User: A leucine sits beside an arginine in a largely helical site on a DUF3572 domain-containing protein from Alphaproteobacteria. What does a nanobody need to fit there?

Target, possibly one domain of the protein: MDREKAEITALRALAYLAGNEKNLDRMMRETGIDPRDLATTGDSGEILAGILDFLLGHEDMLIDFCEHEKMDALTPARARRLLPGAPMEDY

Starting nanobody: EVQLVESGGGLVQPGRSLTLSCAASGFTFPPSLMGWYRQAPGKQRELVAAIVNNLIIYADSVKGRFTISRDNAKNSIYLQMNSLRPEDTALYYCAALEEGTAQYYWGQGTQVTVSS

Model: The structures and binding outcomes here all come from computation, not experiment. Numbering runs sequentially along each chain, with no antibody scheme.

That leucine is target Leu11, which meets Leu33 in the binder's first recognition loop, CDR1. In CDR2, binder Val52, Leu55 and Ile57 gather around target Leu14. In CDR3, Leu97 rests on target Arg12 and Tyr104 on target Ile8. The framework takes part too, with Arg45 forming a salt bridge to target Glu4.

User: How does the first trial, Leu55Tyr in CDR2, fare?

Model: It is predicted to impair binding. Binder Leu55 lies against target Leu14, Pro35 and Arg36, whereas the variant has no reliable placement on the target. The larger, stiffer ring may be hard to accommodate in this sequence context. The starting nanobody remains the working design, the one each trial is built on and compared with.

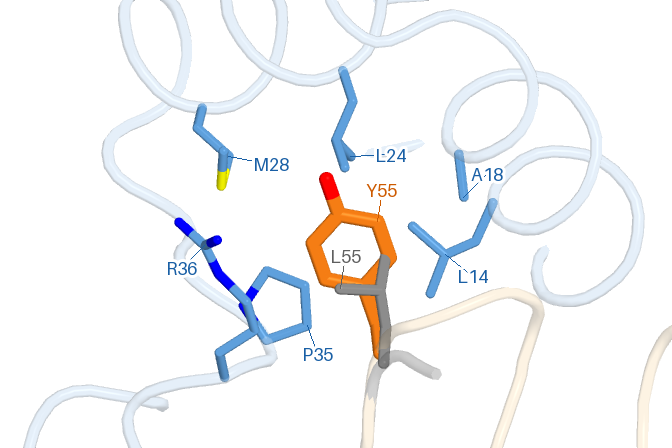
Leu55Tyr overlaid on the earlier pose near target Leu14, Pro35 and Arg36, with the old side chain gray, the new one orange and target residues blue. These views use one predicted model apiece and draw its polar contacts as dashes; the description keeps to bonds found in a majority of the models.

User: What about Ala59Leu, further along CDR2?

Model: It scores below the working design and is dropped. Binder Ala59 only grazes target Ser44, and with leucine the docking becomes uncertain. A bulkier hydrophobic group may be a poor match for this polar spot.

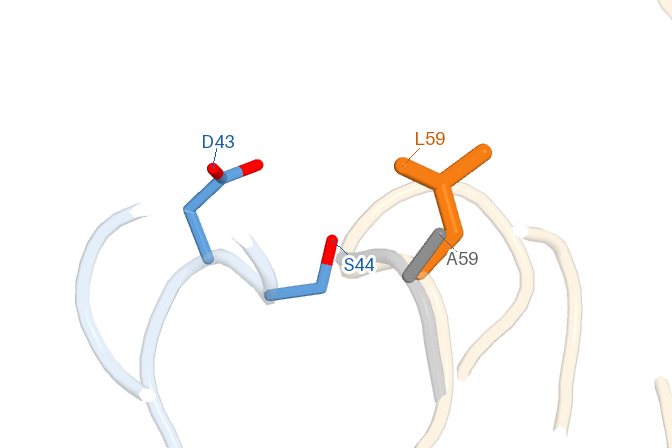
Ala59Leu overlaid on the earlier pose beside target Asp43 and Ser44.

User: And Leu33Asp/Ile57Leu/Tyr104Lys, spanning all three loops?

Model: The combination is predicted to be damaging and is not kept. The original residues touch target Leu11, Leu14 and Ile8, respectively, while the variant cannot be placed with confidence. Putting charges against hydrophobic side chains is a plausible cost, but no single replacement can be blamed.

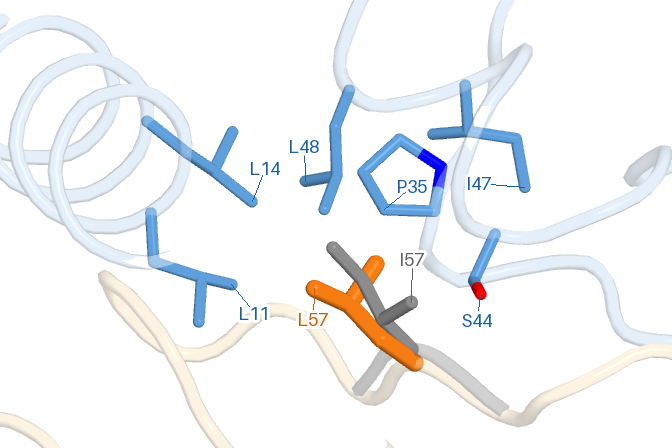
Ile57Leu overlaid on the earlier pose near target Leu11 and Leu14.

User: What does Leu97Ile do in CDR3?

Model: It is predicted to impair binding, so leucine stays. Binder Leu97 leans on target Arg12, and no dependable arrangement emerges with isoleucine. The two are equal in size, which suggests that branching closer to the backbone is the difficulty.

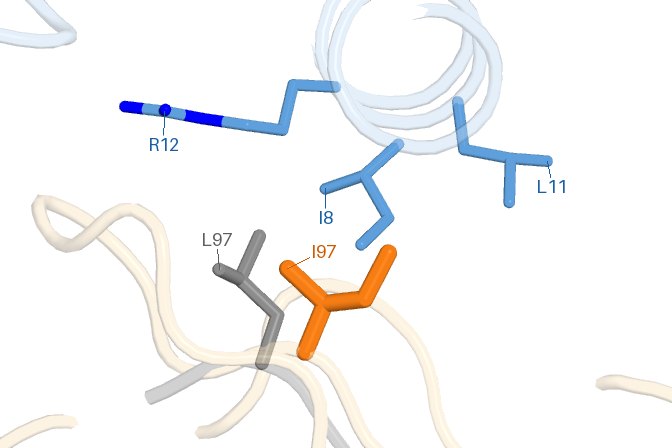
Leu97Ile with target Ile8, Leu11 and Arg12.

User: How does Ile57Trp in CDR2 compare?

Model: It is predicted to be tolerated, scoring about level with the working design, and is not adopted. Binder Ile57 touches target Leu14, while tryptophan reaches target Leu11, Ser44 and Leu48. Binder Tyr37 also picks up target Ile8, and binder Ile56 meets target Ala39. There seems to be room for a large ring, but added contact need not bring an advantage.

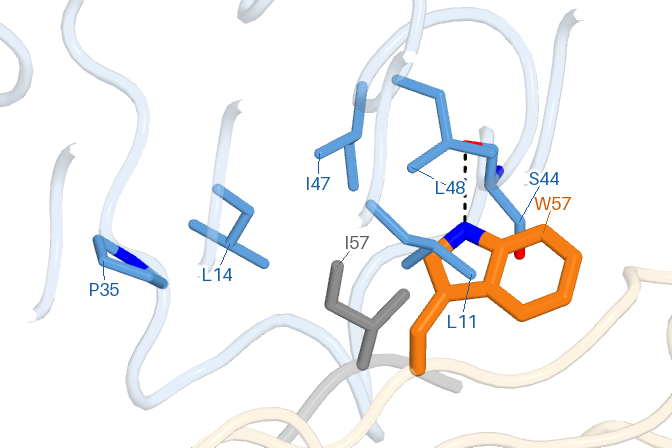
Ile57Trp among target Leu11, Leu14, Ser44 and Leu48.

User: And its neighbour, Tyr58Asn?

Model: This replacement is predicted to improve binding and enters the working design. Tyrosine and asparagine both merely brush target Ser44, so the contacts do not explain the gain.

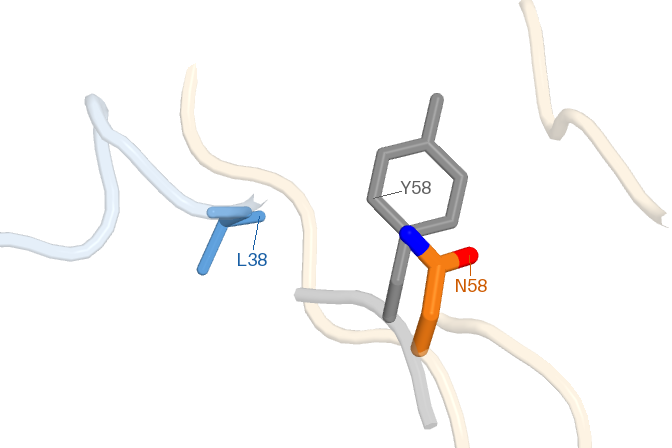
Tyr58Asn beside target Leu38.

User: With Asn58 in place, what does Leu55Tyr do?

Model: It scores far below the working design and is dropped. Binder Leu55 now sits against target Leu24, Pro35 and Arg36, and tyrosine again leaves the complex without a trustworthy geometry. Asn58 apparently does nothing to help the loop accept the ring.

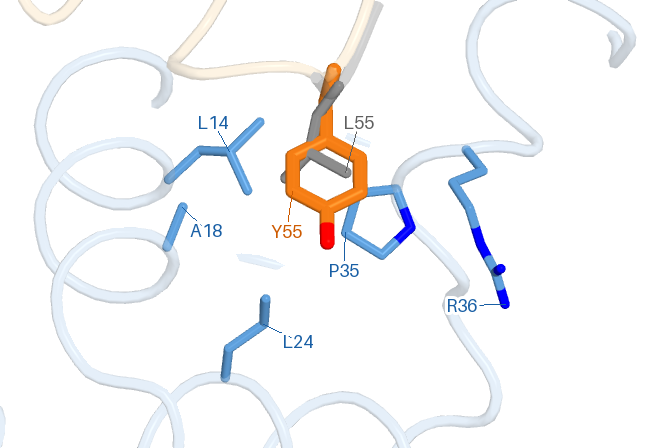
Leu55Tyr near target Leu24, Pro35 and Arg36.

User: What about Asn53Tyr, in the same loop?

Model: It is predicted to be advantageous and is carried forward. In the working design, binder Asn53 hardly reaches target Ala18, whereas tyrosine lies across target Ala15, Ala18 and Gly19. Such small residues leave a shallow stretch of helix that probably suits a flat ring. Elsewhere, binder Leu33 gains contact with target Arg12, and the backbone of binder Gly100 hydrogen-bonds to target Lys70.

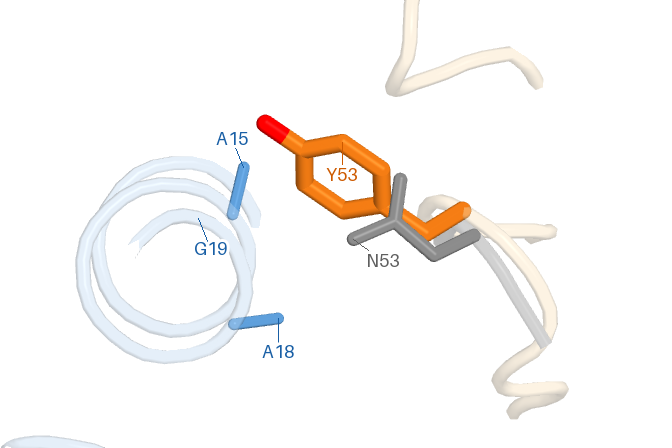
Asn53Tyr with target Ala15, Ala18 and Gly19.

User: How does the CDR3 trial Thr101Ala/Ala102Thr/Tyr104Leu turn out?

Model: It is predicted to be strongly damaging and is discarded. Binder position 101 makes only glancing contact either way. Position 102 keeps its backbone hydrogen bond to target Arg12 but shifts from target Glu69 to Lys70, and leucine at 104 still meets target Ile8.

Other contacts disappear: binder Leu33 with target Arg12, binder Tyr37 with target Ile8, and binder Gly100 with target Lys70. The loop may be settling differently, though the responsible replacement is not isolated.

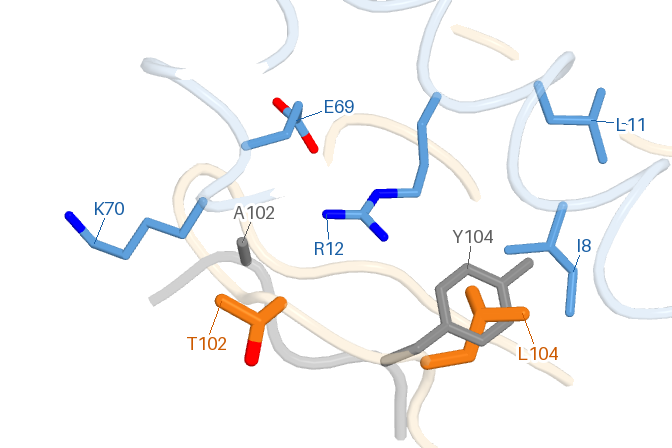
Ala102Thr/Tyr104Leu with target Ile8, Arg12, Glu69 and Lys70.

User: And Leu55Tyr/Ala102Lys/Gln103Glu, across CDR2 and CDR3?

Model: This set scores above the working design, and all three are kept. Binder Lys102 gives up alanine's backbone hydrogen bond to target Arg12, but lies along target His68, Glu69 and Lys70 and forms a salt bridge with Glu69. Binder position 103 has no persistent contact before or after.

Binder Tyr55 retains target Pro35 and Arg36 and exchanges Leu14 for Ala18 and Leu24. Nearby, binder Ile56 gains packing and a backbone-to-backbone hydrogen bond with target Ala39, and binder Ile57 meets target Leu38. A replacement that scores poorly alone can thus belong to a favorable set. Whether Tyr55 helps or is merely accommodated, perhaps through Tyr53 or its new companions, is unresolved.

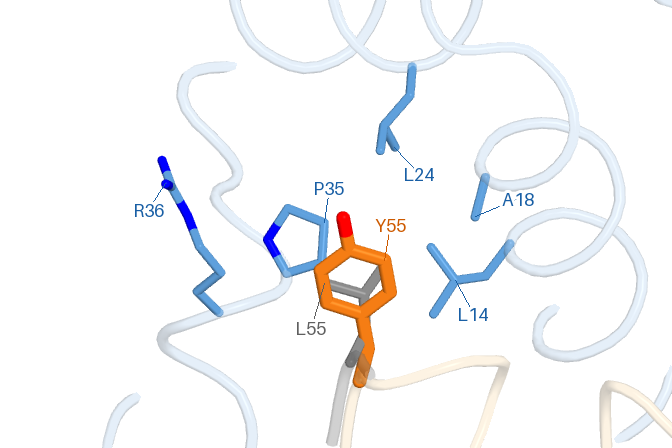
Leu55Tyr among target Ala18, Leu24, Pro35 and Arg36.

User: What happens with Lys102Ser?

Model: Serine is predicted to impair binding, so lysine stays. It recovers the backbone hydrogen bond to target Arg12 and still touches target Glu69, but loses the salt bridge and the packing against target His68 and Lys70. Binder Gly100 also loses its bond to Lys70. Lysine's reach and positive charge appear to be worth more than the recovered bond.

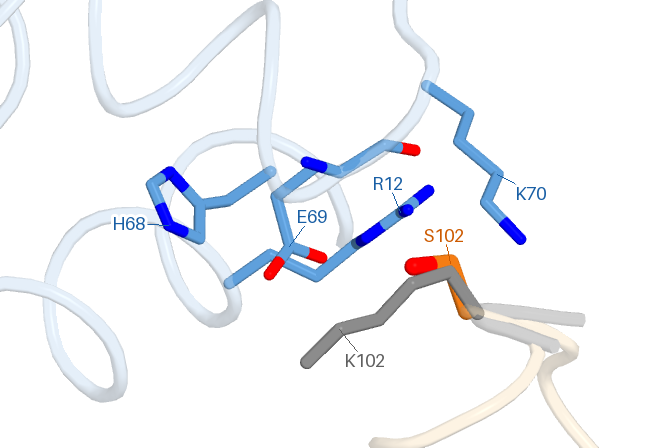
Lys102Ser with target Arg12, His68, Glu69 and Lys70.

User: How about Val52Tyr in CDR2?

Model: It scores far below the working design, which keeps valine. Binder Val52 nestles against target Leu14 and Ala15, and the tyrosine variant finds no convincing docked position. Space this close to the helix is probably too tight for a ring.

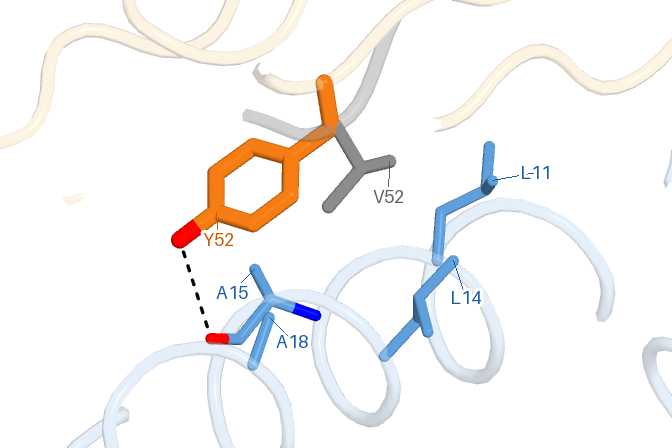
Val52Tyr near target Leu11, Leu14, Ala15 and Ala18.

User: What is the outcome of Tyr55Phe/Ile56Thr/Lys102Pro?

Model: Together they are predicted to impair binding severely, and none is retained. Binder Phe55 touches the same residues as tyrosine. Thr56 holds the backbone hydrogen bond with target Ala39 but loses the packing there. Pro102 keeps only target Lys70, forfeiting the salt bridge, while the backbone of binder Thr101 gains a bond to target Arg12. The lost charge pair and packing are plausible causes, which this trial cannot separate.

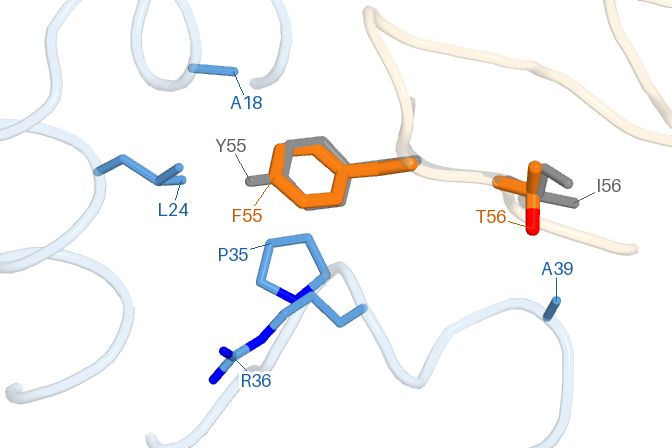
Tyr55Phe/Ile56Thr with target Leu24, Pro35, Arg36 and Ala39.

User: And Tyr104Trp in CDR3?

Model: It is predicted to be damaging, and tyrosine remains. Both rings rest on target Ile8, so the contacts offer no clear reason for the difference.

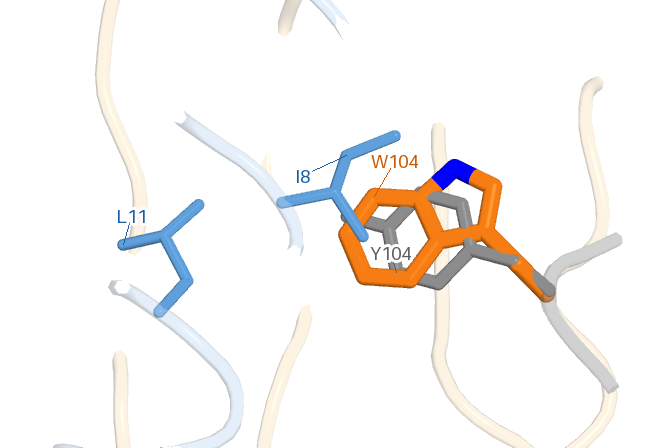
Tyr104Trp beside target Ile8 and Leu11.

User: What does Val52Trp do?

Model: Tryptophan is predicted to be highly damaging and is not kept. Valine's fit against target Leu14 and Ala15 gives way to an uncertain placement of the whole binder. As with tyrosine, the likely reason is too much bulk.

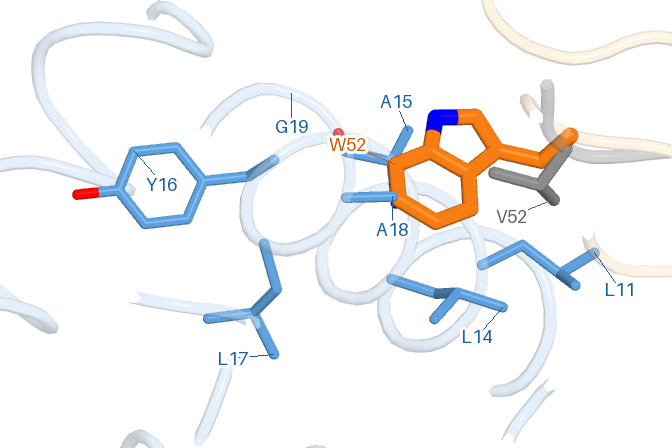
Val52Trp overlaid on the earlier pose near target Leu14, Ala15 and Ala18.

User: How does Leu33Lys/Tyr53Asn/Leu97Asp fare?

Model: It scores far below the working design and is set aside. Binder Leu33 covers target Leu11 and Arg12, Tyr53 covers target Ala15, Ala18 and Gly19, and Leu97 meets target Arg12. The variant yields no credible complex. Aspartate might seem a natural partner for arginine, but the set probably sacrifices too much nonpolar packing, with each replacement's share unknown.

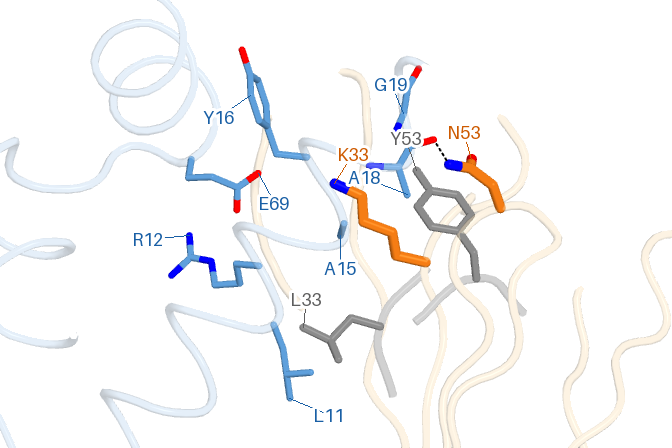
Leu33Lys/Tyr53Asn with target Leu11, Arg12, Ala15, Ala18 and Gly19.

User: What about Asn58Tyr, which restores the starting residue?

Model: It is predicted to improve binding and joins the working design. Binder Asn58 by now hydrogen-bonds to the backbone of target Ala39 and, through its own backbone, to target Ser44. Tyrosine keeps the Ser44 bond, rests against Ala39 and makes a backbone-to-backbone hydrogen bond with target Leu38.

In the starting design, the same tyrosine scarcely reaches the target. The intervening replacements may seat CDR2 differently, which would explain the reversed preference.

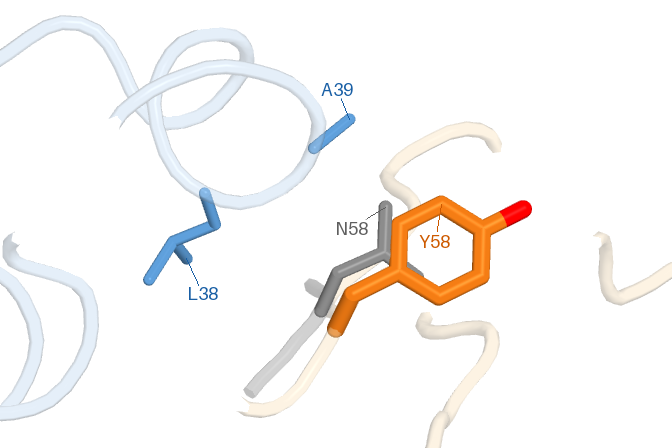
Asn58Tyr beside target Leu38 and Ala39.

User: What does Lys102Pro do by itself?

Model: It is predicted to impair binding greatly, so lysine is retained. Proline only skims target Arg12, Glu69 and Lys70, with no salt bridge. Binder Thr101 gains a backbone hydrogen bond to target Arg12, but binder Leu33 loses its contact there. Proline lacks lysine's charge and reach, and its constrained backbone may add to the cost.

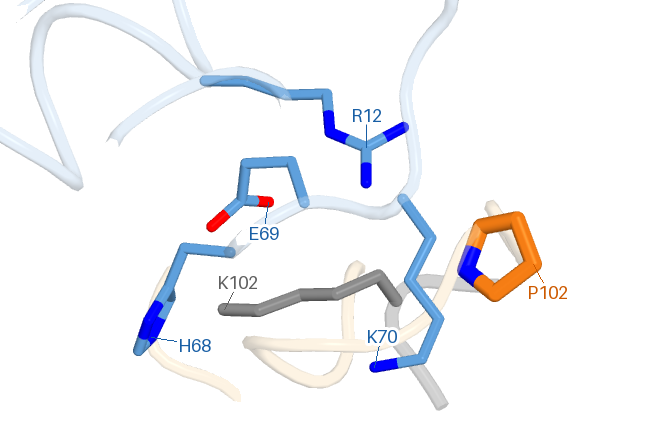
Lys102Pro with target Arg12, His68, Glu69 and Lys70.

User: And Lys102Val?

Model: Valine scores far below the working design and is dropped. It still touches target Glu69 and Lys70, but loses target His68 and the salt bridge, and binder Leu33 again parts from target Arg12. Serine, proline and valine are all short and uncharged, which points to a preference for a long, positive side chain.

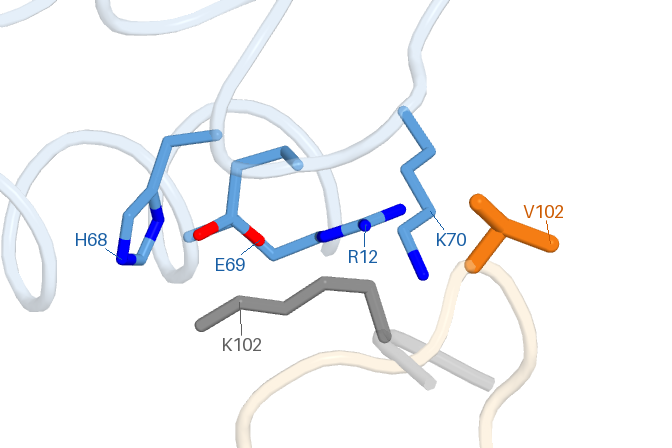
Lys102Val with target Arg12, His68, Glu69 and Lys70.

User: Which design is best overall?

Model: The one carrying Asn53Tyr/Leu55Tyr/Ala102Lys/Gln103Glu. It scores far above the start and has a confidently predicted interface, though whether it really binds is unknown.

Final nanobody: EVQLVESGGGLVQPGRSLTLSCAASGFTFPPSLMGWYRQAPGKQRELVAAIVYNYIIYADSVKGRFTISRDNAKNSIYLQMNSLRPEDTALYYCAALEEGTKEYYWGQGTQVTVSS

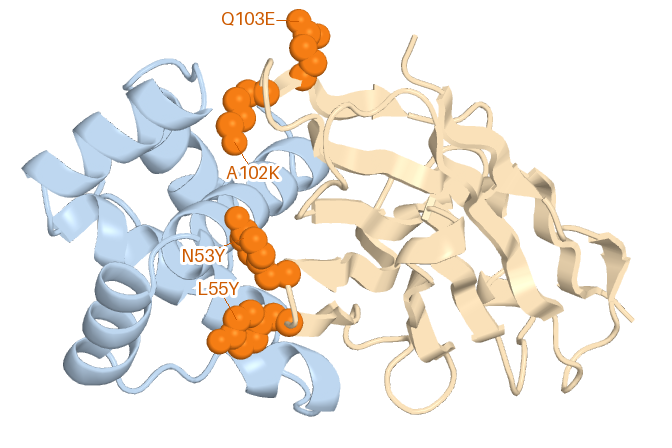
The whole final complex, with the target pale blue, the binder pale orange and side chains that differ from the start as orange spheres.

User: So what does this target want from a binder?

Model: The predictions favor nonpolar cover along the target helix from Ile8 to Gly19. On the binder, that means compact Val52, an aromatic ring at 53, leucine over isoleucine at 97 and tyrosine over tryptophan at 104. Leu33 belongs to this surface too, although it is only varied in combinations.

Beside that helix, binder Tyr55 covers target Leu24, Pro35 and Arg36, while binder Ile56 and Tyr58 pair with the backbone of target Ala39 and Leu38. The tyrosines at 55 and 58 both depend on the surrounding sequence. At the edge, the predictions favor a long, positive residue at binder 102, facing target Glu69. Framework Arg45 pairs with target Glu4, and binder Asp60 and Lys63 hydrogen-bond to target Ser44, though no trial tests them.

The predictions argue against large rings at binder 52, leucine at 59, short uncharged replacements for Lys102, and combinations that put charges at the packing positions 33, 97 and 104.